The binder covers a patch of beta strands and adjoining loops on a UBC core domain-containing protein from Bacteroidales. Small nonpolar side chains lie along these strands, mixed with polar and positively charged ones. The binder is a helical minibinder of 94 residues.

Target sequence (possibly one domain of the protein): MTYDRYQIELGVLQNSTIKSKQYKFMDMDTPYPYLAVAIQTNSLRCYVVKIDLSDNYPYNIPKVFITSPKPLLTRSGGSMLQASHSMHTLTGENGCVRVCHYGYEDWAPNRITLYQIIIKVRIWLEMYECHLKTGKTLDEFLKGANY

Starting binder: GEEELEKALQALLKYLWENMDVLQLKEAIEVAGRKEIELRKKGGDEEVKQEAIEAFEDLLKKLFPGEEEKVKKHVELFEKFMEALQKLIKEEQQ

Predicted structure:
Amino acid sequence: MTYDRYQIELGVLQNSTIKSKQYKFMDMDTPYPYLAVAIQTNSLRCYVVKIDLSDNYPYNIPKVFITSPKPLLTRSGGSMLQASHSMHTLTGENGCVRVCHYGYEDWAPNRITLYQIIIKVRIWLEMYECHLKTGKTLDEFLKGANY
Amino acid sequence: GEEELEKALQALLKYLWENMDVLQLKEAIEVAGRKEIELRKKGGDEEVKQEAIEAFEDLLKKLFPGEEEKVKKHVELFEKFMEALQKLIKEEQQ
Repeated sequence: MTYDRYQIELGVLQNSTIKSKQYKFMDMDTPYPYLAVAIQTNSLRCYVVKIDLSDNYPYNIPKVFITSPKPLLTRSGGSMLQASHSMHTLTGENGCVRVCHYGYEDWAPNRITLYQIIIKVRIWLEMYECHLKTGKTLDEFLKGANY
Repeated sequence: GEEELEKALQALLKYLWENMDVLQLKEAIEVAGRKEIELRKKGGDEEVKQEAIEAFEDLLKKLFPGEEEKVKKHVELFEKFMEALQKLIKEEQQ
């Protein structure tokens, strides 16, 4: 990620409703930069998310992981580390569930920011909690949420 | 029962959110979650509960060095959560 792009991303986040203490750009002086983000859902539960910036962000779609809790489980206690269309997951890494947020067809490097990814992840987390309450898949809820 | 546990959890989570940054939250969620799992596995054992409270206090002292009142408040809320969890676990055994 270029310095100019970093300044844009930081400006967007600073002008958002997301508190500055709830995100941090990590390891920016290494080959493995990432954004750490805390997200609180309507139930008050807290999640920590990693947005991996190392694979030529924003030109490539960044990987996004739930790093806390680790791992997230289905209502029945099953794994979410496998790719699943119905649960909107991709293959997880290091015990962390990987969230499907933007697909290739919708990704637009010049129009999509980290803020928008955070919003999609929050929607994913709200639907995950609906799954925990009902047993229905995330896909069943995300269709209604215009995800 | 489950209502008391949910209330204690929400009070703890609200306080963590208000007083911690993203990195502190990551550590706190991981420790609290691990200690909940351990207490459930051990059937609400009193020594396991006390060990969990001590482990959480040790974390808070690391995160908030010299901030005794903040540490005390976090520990009080975590203790209430662990007590409510212990009570629920023992009720389910009856």

At the start, binder helix 1 lies against target Leu44 and Arg45 and reaches across to Gln22. A short loop passes target Lys21, and helix 2 runs over the strands toward target Ser68. All structures and binding outcomes here are computational estimates, and none has been measured. Each mutant is made from, and compared with, the best design so far.

## Mutant 1: p.Trp17Asn

Binder Trp17, in helix 1, rests against target Gln22, Ala38, Ile39, Gln40 and Cys46. With asparagine in its place, predicted binding is greatly reduced, and the substitution is dropped. The mutant cannot be placed reliably on the target. The broad indole ring probably supplies a packing surface that a small polar amide cannot replace.

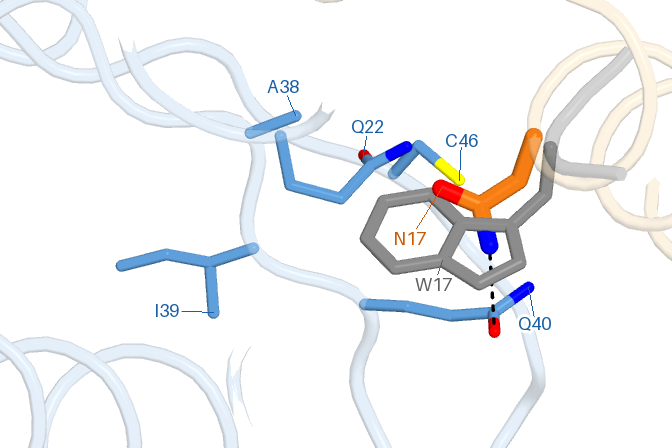
Binder p.Trp17Asn, with the old side chain in gray, the new one in orange, and target Gln22, Ala38, Ile39, Gln40 and Cys46 in blue. These views use one predicted model apiece and draw its polar contacts as dashes; a bond that most other predictions lack is treated as absent in the text.

## Mutant 2: p.Leu25Phe

Leu25, in binder helix 2, only grazes target Ala38 and Val48. Phenylalanine is strongly disfavored by the calculation, so leucine stays. No dependable bound arrangement emerges. One plausible reading is that the larger, rigid ring does not fit between the helix and the target strands: light contact need not mean spare room.

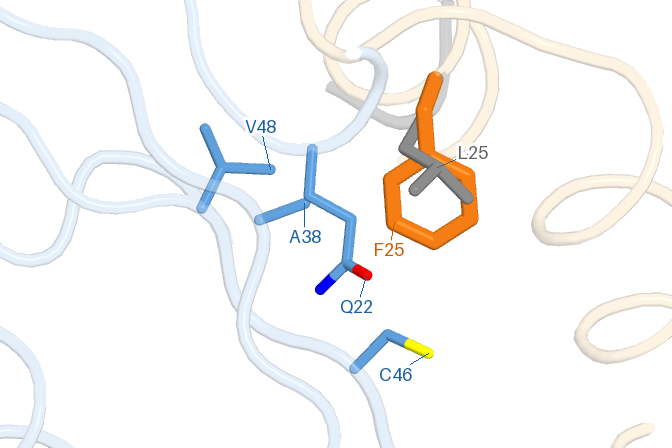
Binder p.Leu25Phe with target Gln22, Ala38, Cys46 and Val48.

## Mutant 3: p.Glu30Asn

Binder Glu30, further along helix 2, makes marginal contact with target Thr67 and Ser68. The modelled interface improves greatly with asparagine, and this becomes the best design so far.

Asn30 hydrogen-bonds to the backbone of target Thr67 and Lys70, and both bonds to and packs against Ser68. Elsewhere, binder Gln10 loses its packing with target Leu44. The short amide likely suits this turn from strand into loop because it can both donate and accept hydrogen bonds, whereas the longer, charged glutamate can only accept them.

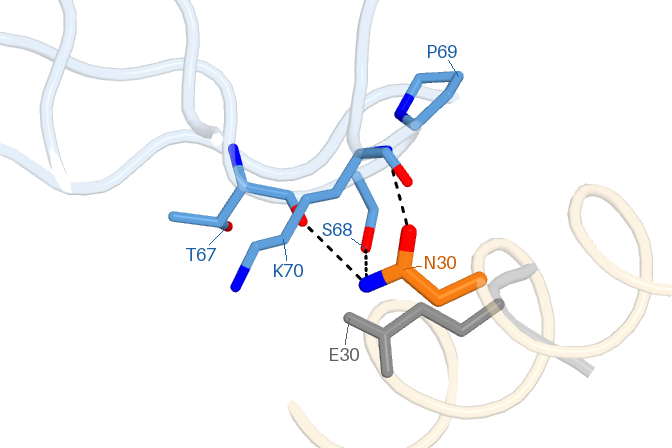
Binder p.Glu30Asn beside target Thr67, Ser68, Pro69 and Lys70.

## Mutant 4: p.Gln93Met

Gln93 sits near the end of binder helix 4, without lasting contact with the target. Methionine is predicted to be neutral and is not kept. It does not engage the target either, so its added hydrophobicity presumably has nothing to act on.

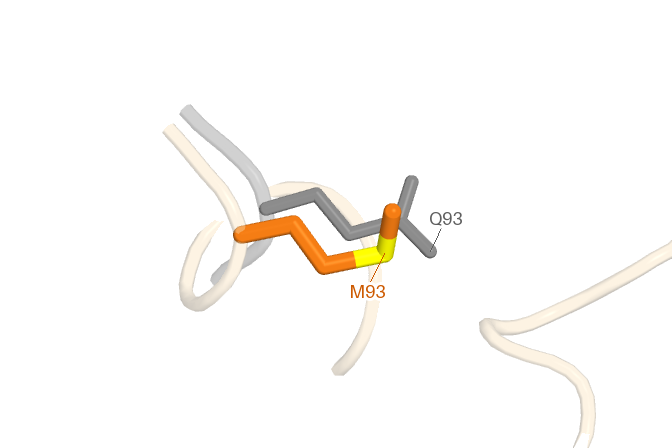
Binder p.Gln93Met, with no target residue near enough to draw.

## Mutant 5: p.Leu9Arg

Binder Leu9, in helix 1, just brushes target Arg45. The predicted effect of arginine is positive, and it is carried forward alongside Asn30.

Arg9 packs against target Arg45, which brings like charges close together. The contacts therefore do not fully explain the gain. Guanidinium groups can stack, and binder Glu6, a salt-bridge partner of target Arg45, may offset the repulsion, but both ideas are conjecture.

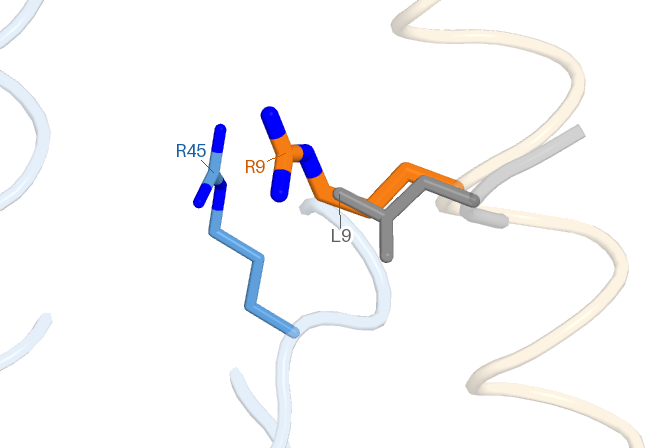
Binder p.Leu9Arg next to target Arg45.

## Mutant 6: p.Val22Pro

Val22, at the start of binder helix 2, nestles among target Gln22, Tyr23, Ala36, Val37 and Ala38 and shares a main-chain hydrogen bond with target Lys21. Predicted binding is reduced with proline, so valine is retained.

Pro22 keeps most of the packing but loses Val37 and the bond to Lys21, as fits a residue without a backbone NH. Binder Lys26 also trades its bond to target Ser68 for contact with Thr67. These losses apparently outweigh a new bond from the binder Trp17 backbone to target Lys21 and a salt bridge from binder Asp21 to target Lys24.

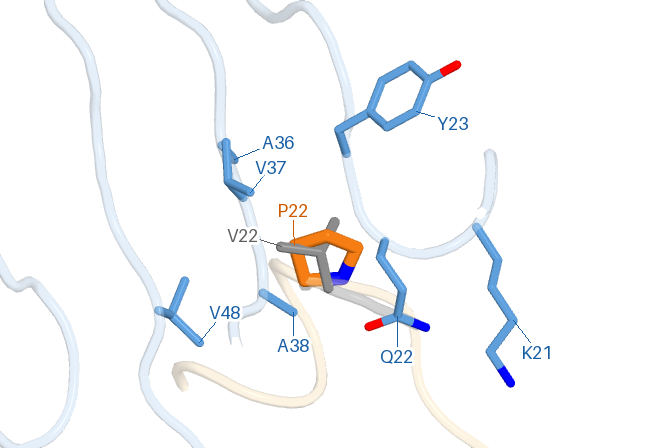
Binder p.Val22Pro among target Lys21, Gln22, Tyr23, Ala36, Val37, Ala38 and Val48.

## Mutant 7: p.Lys26Asn

In helix 2, binder Lys26 leans on target Val48 while its backbone hydrogen-bonds to target Ser68. Asparagine leaves predicted binding essentially unchanged and is not adopted. Asn26 preserves both interactions and adds hydrogen bonds to target Thr67 and Ser68. These may only repay the cost of stripping water from the polar groups.

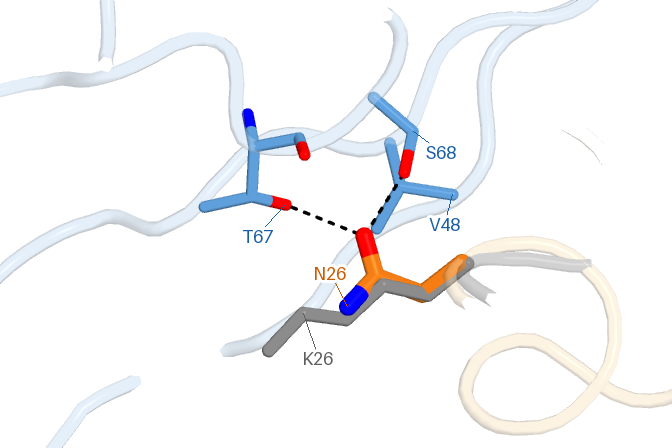
Binder p.Lys26Asn with target Val48, Thr67 and Ser68.

## Mutant 8: p.Glu47Asp

Binder Glu47 belongs to helix 3 and has no consistent partner on the target. The calculation shows no real preference for aspartate, so glutamate remains. Asp47 also lacks a partner, and shortening a side chain outside the interface while keeping its charge probably alters little.

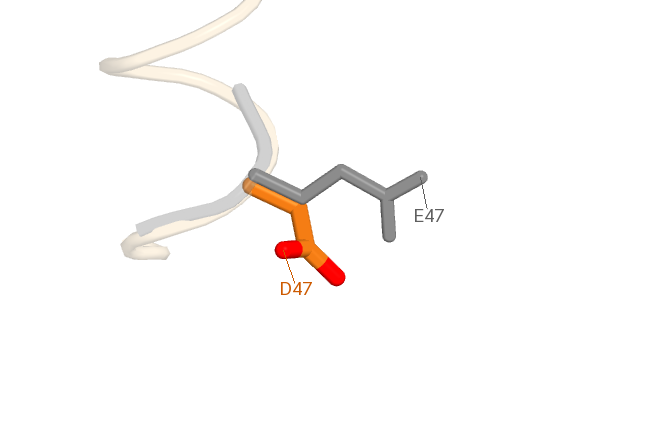
Binder p.Glu47Asp, with no target residue within drawing range.

## Mutant 9: p.Leu25Ser

This substitution puts a small polar residue where binder Leu25 lightly meets target Ala38 and Val48. The modelled interface deteriorates sharply, and serine is rejected.

The binder shifts on the target, with Ser25 making only faint contact with Val48. Together with the phenylalanine result, this suggests that a medium-sized aliphatic side chain acts as a spacer that seats helix 2, or supports the binder's own fold.

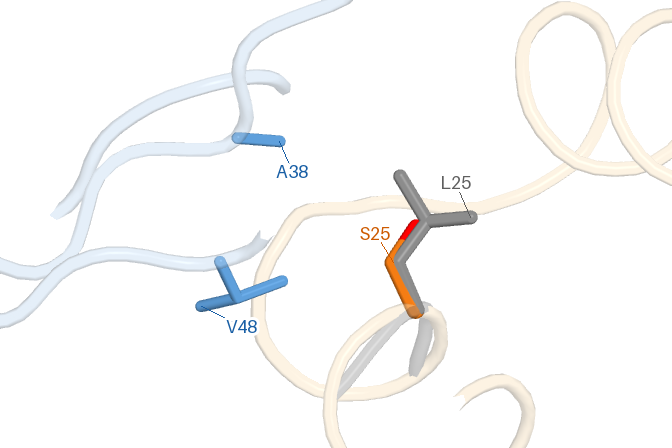
Binder p.Leu25Ser near target Ala38 and Val48.

## Mutant 10: p.Leu13Trp

Leu13, in binder helix 1, lies against target Arg45. Tryptophan is predicted to be neutral, and the best design so far stands. Trp13 reaches target Cys46 as well as Arg45, while binder Val22 gains contact with target Val48 and binder Ile29 with target Tyr47. The site seems to have room for a large ring without rewarding it.

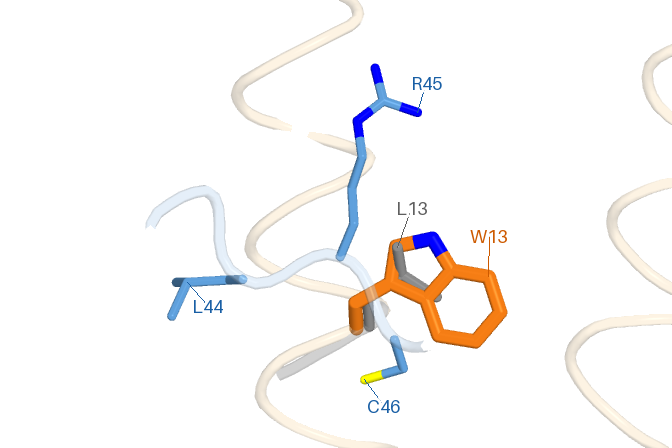
Binder p.Leu13Trp alongside target Leu44, Arg45 and Cys46.

## Mutant 11: p.Val22Tyr

Here an aromatic ring replaces binder Val22, which contacts target Gln22, Tyr23 and the strand from Ala36 to Ala38. The predicted effect is strongly negative, so valine stays.

Tyr22 retains the main-chain bond to target Lys21 and touches Gln22, Lys24 and Ala36, but loses Tyr23, Val37 and Ala38. Binder Leu23 also leaves target Met26, although binder Met20 and Lys26 gain interactions with target Gln22 and Ser68, respectively. The ring is probably too large to settle where valine does, and the backbone bond alone appears insufficient.

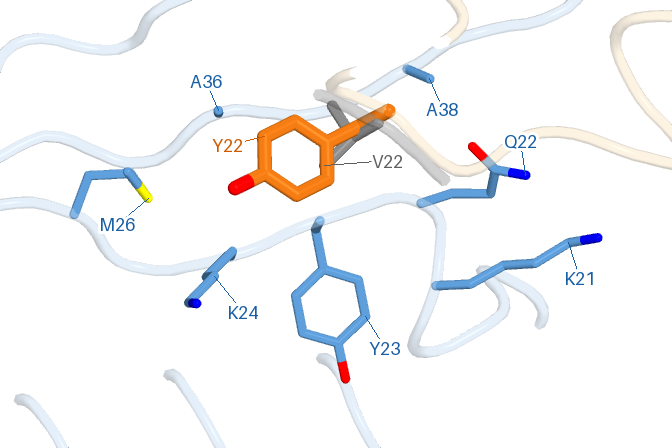
Binder p.Val22Tyr with target Lys21, Gln22, Tyr23, Lys24, Met26, Ala36 and Ala38.

## Mutant 12: p.Met20Gln

Binder Met20, in the loop between helices 1 and 2, has only a glancing contact with target Lys21. Glutamine is predicted to be highly deleterious and is discarded. The mutant has no trustworthy docked position, which so slight a contact does not explain. Methionine may help hold the loop and its flanking helices in shape through nonpolar packing within the binder.

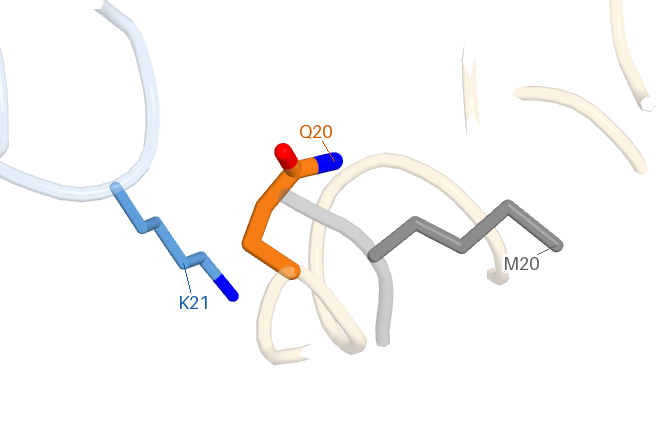
Binder p.Met20Gln near target Lys21, with the mutant laid onto the earlier design's pose.

## Mutant 13: p.Ile29His

Ile29, in binder helix 2, fits against target Cys46, Ser68 and Pro69. Predicted binding is about the same with histidine, which is not carried forward. His29 keeps only Cys46, but packing appears between binder Leu13 and target Leu44, binder Leu25 and target Cys46, and binder Lys26 and target Ser68. These adjustments may balance the local loss.

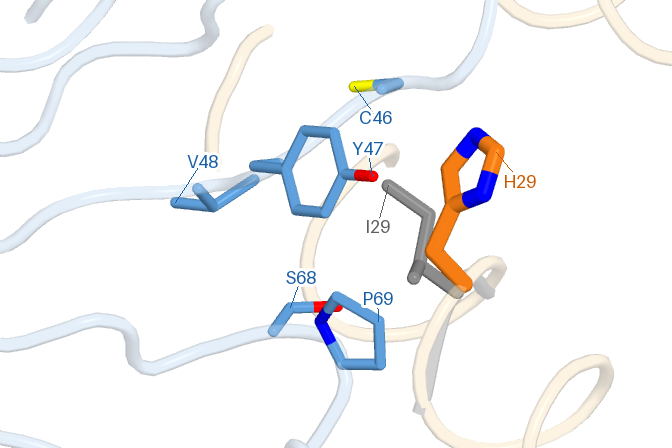
Binder p.Ile29His among target Cys46, Tyr47, Val48, Ser68 and Pro69.

## Mutant 14: p.Asp21Pro

The binder's loop residue Asp21 rests on target Lys21. Proline is disfavored by the calculation, and aspartate is kept.

Pro21 hardly reaches Lys21, although the binder Trp17 backbone now bonds to that lysine, and binder Val22 and Lys26 gain packing with target Val48 and Ser68, respectively. The penalty could come from removing a negative charge near target lysines, or from constraining the turn into helix 2.

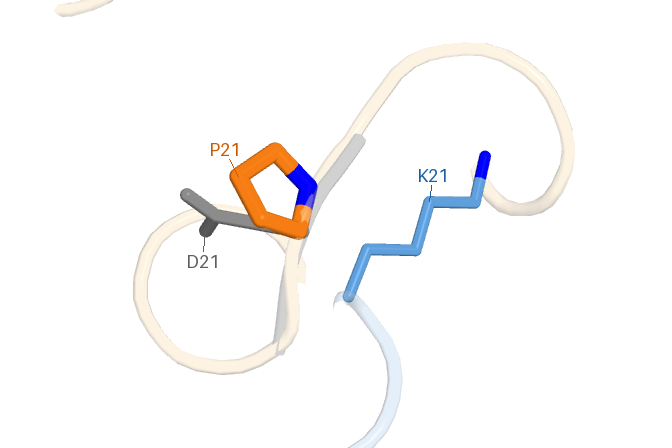
Binder p.Asp21Pro beside target Lys21.

## Mutant 15: p.Ile29Trp

Tryptophan replaces binder Ile29 at its contact with target Cys46, Ser68 and Pro69. Predicted binding is greatly reduced, and the substitution is set aside.

Trp29 hydrogen-bonds to the backbone of target Cys46 and packs with Cys46 and Pro69, but no longer with Ser68. Binder Leu25 also gains contact with Cys46. Since histidine loses Ser68 without a penalty, the bulk of the indole is the likelier problem.

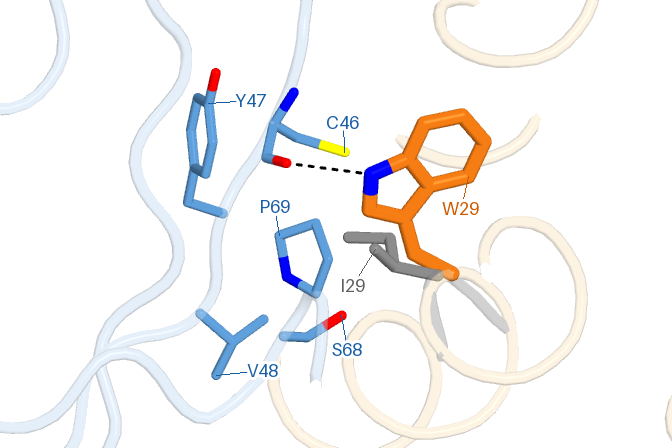
Binder p.Ile29Trp with target Cys46, Tyr47, Val48, Ser68 and Pro69.

## Mutant 16: p.Ile29Val

This substitution trims one carbon from binder Ile29, which faces target Cys46, Ser68 and Pro69. Valine is predicted to be beneficial and joins Arg9 and Asn30 in the best design so far.

Val29 keeps the same partners, and the backbone of neighboring binder Asn30 gains a hydrogen bond to target Ser68. The smaller side chain may let helix 2 settle more snugly without sacrificing packing.

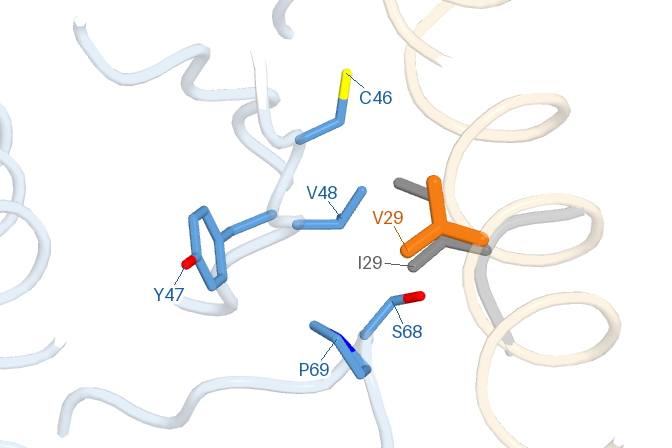
Binder p.Ile29Val facing target Cys46, Tyr47, Val48, Ser68 and Pro69.

## Mutant 17: p.Glu54Lys

Glu54, in binder helix 3, has no persistent contact with the target. Reversing its charge leaves predicted binding effectively unchanged, so glutamate stays. Lys54 finds no target partner either, and is probably too far from the interface for its charge to matter.

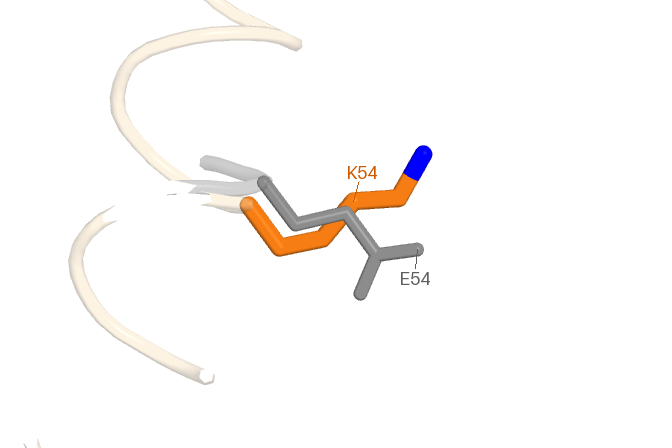
Binder p.Glu54Lys, with no target residue close enough to show.

## Mutant 18: p.Val22Ser

Serine takes the place of binder Val22, which bonds to the target Lys21 backbone and sits against Gln22, Tyr23 and Ala36 through Ala38. The modelled interface deteriorates severely, and valine is retained.

The binder moves, so that Ser22 hydrogen-bonds to target Tyr102 and contacts Gln116. Binder Asn30 loses its backbone bond to target Ser68, and binder Ile37 separates from target Pro71 and Leu73. Taken with proline and tyrosine, this suggests that the site needs a compact nonpolar side chain as well as a free backbone NH.

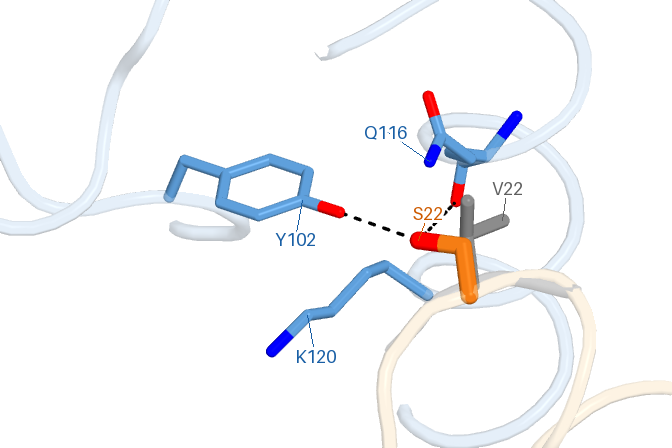
Binder p.Val22Ser with target Tyr102, Gln116 and Lys120, the old binder being laid onto the new pose.

## What the predictions favor

The best design overall is mutant 16, which carries p.Leu9Arg + p.Ile29Val + p.Glu30Asn. Its predicted binding is greatly improved over the start, and its interface is modelled with confidence.

Final binder: GEEELEKARQALLKYLWENMDVLQLKEAVNVAGRKEIELRKKGGDEEVKQEAIEAFEDLLKKLFPGEEEKVKKHVELFEKFMEALQKLIKEEQQ

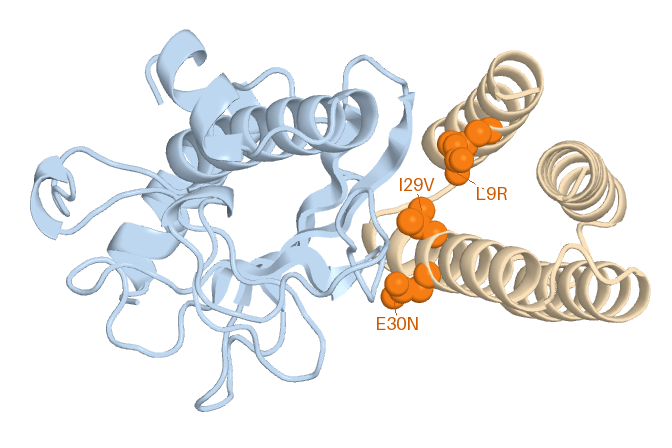
The whole final complex, with the target in pale blue, the binder in pale orange and side chains that differ from the start as orange spheres.

Over the target strands around Ala38, the predictions favor closely fitted nonpolar residues on the binder: a broad aromatic at position 17, a compact valine at 22 whose backbone can bond to target Lys21, and leucine at 25. They also favor keeping Met20 and Asp21 in the binder's connecting loop.

Toward target Thr67 through Lys70, the preferred binder residues are a small branched side chain at 29 and a short amide at 30 that can bond to the target backbone. Beyond these, binder Ile37 packs against target Pro71 and Leu73. Near target Arg45, arginine is favored over leucine at binder position 9, beside the salt bridge made by Glu6, though the reason is uncertain.

The substitutions tried at binder positions 13, 26, 47, 54 and 93 bring no predicted gain, even where they add contacts. The calculations argue against large rings at 22, 25 and 29, proline at 21 or 22, and polar replacements at 17, 20, 22 and 25.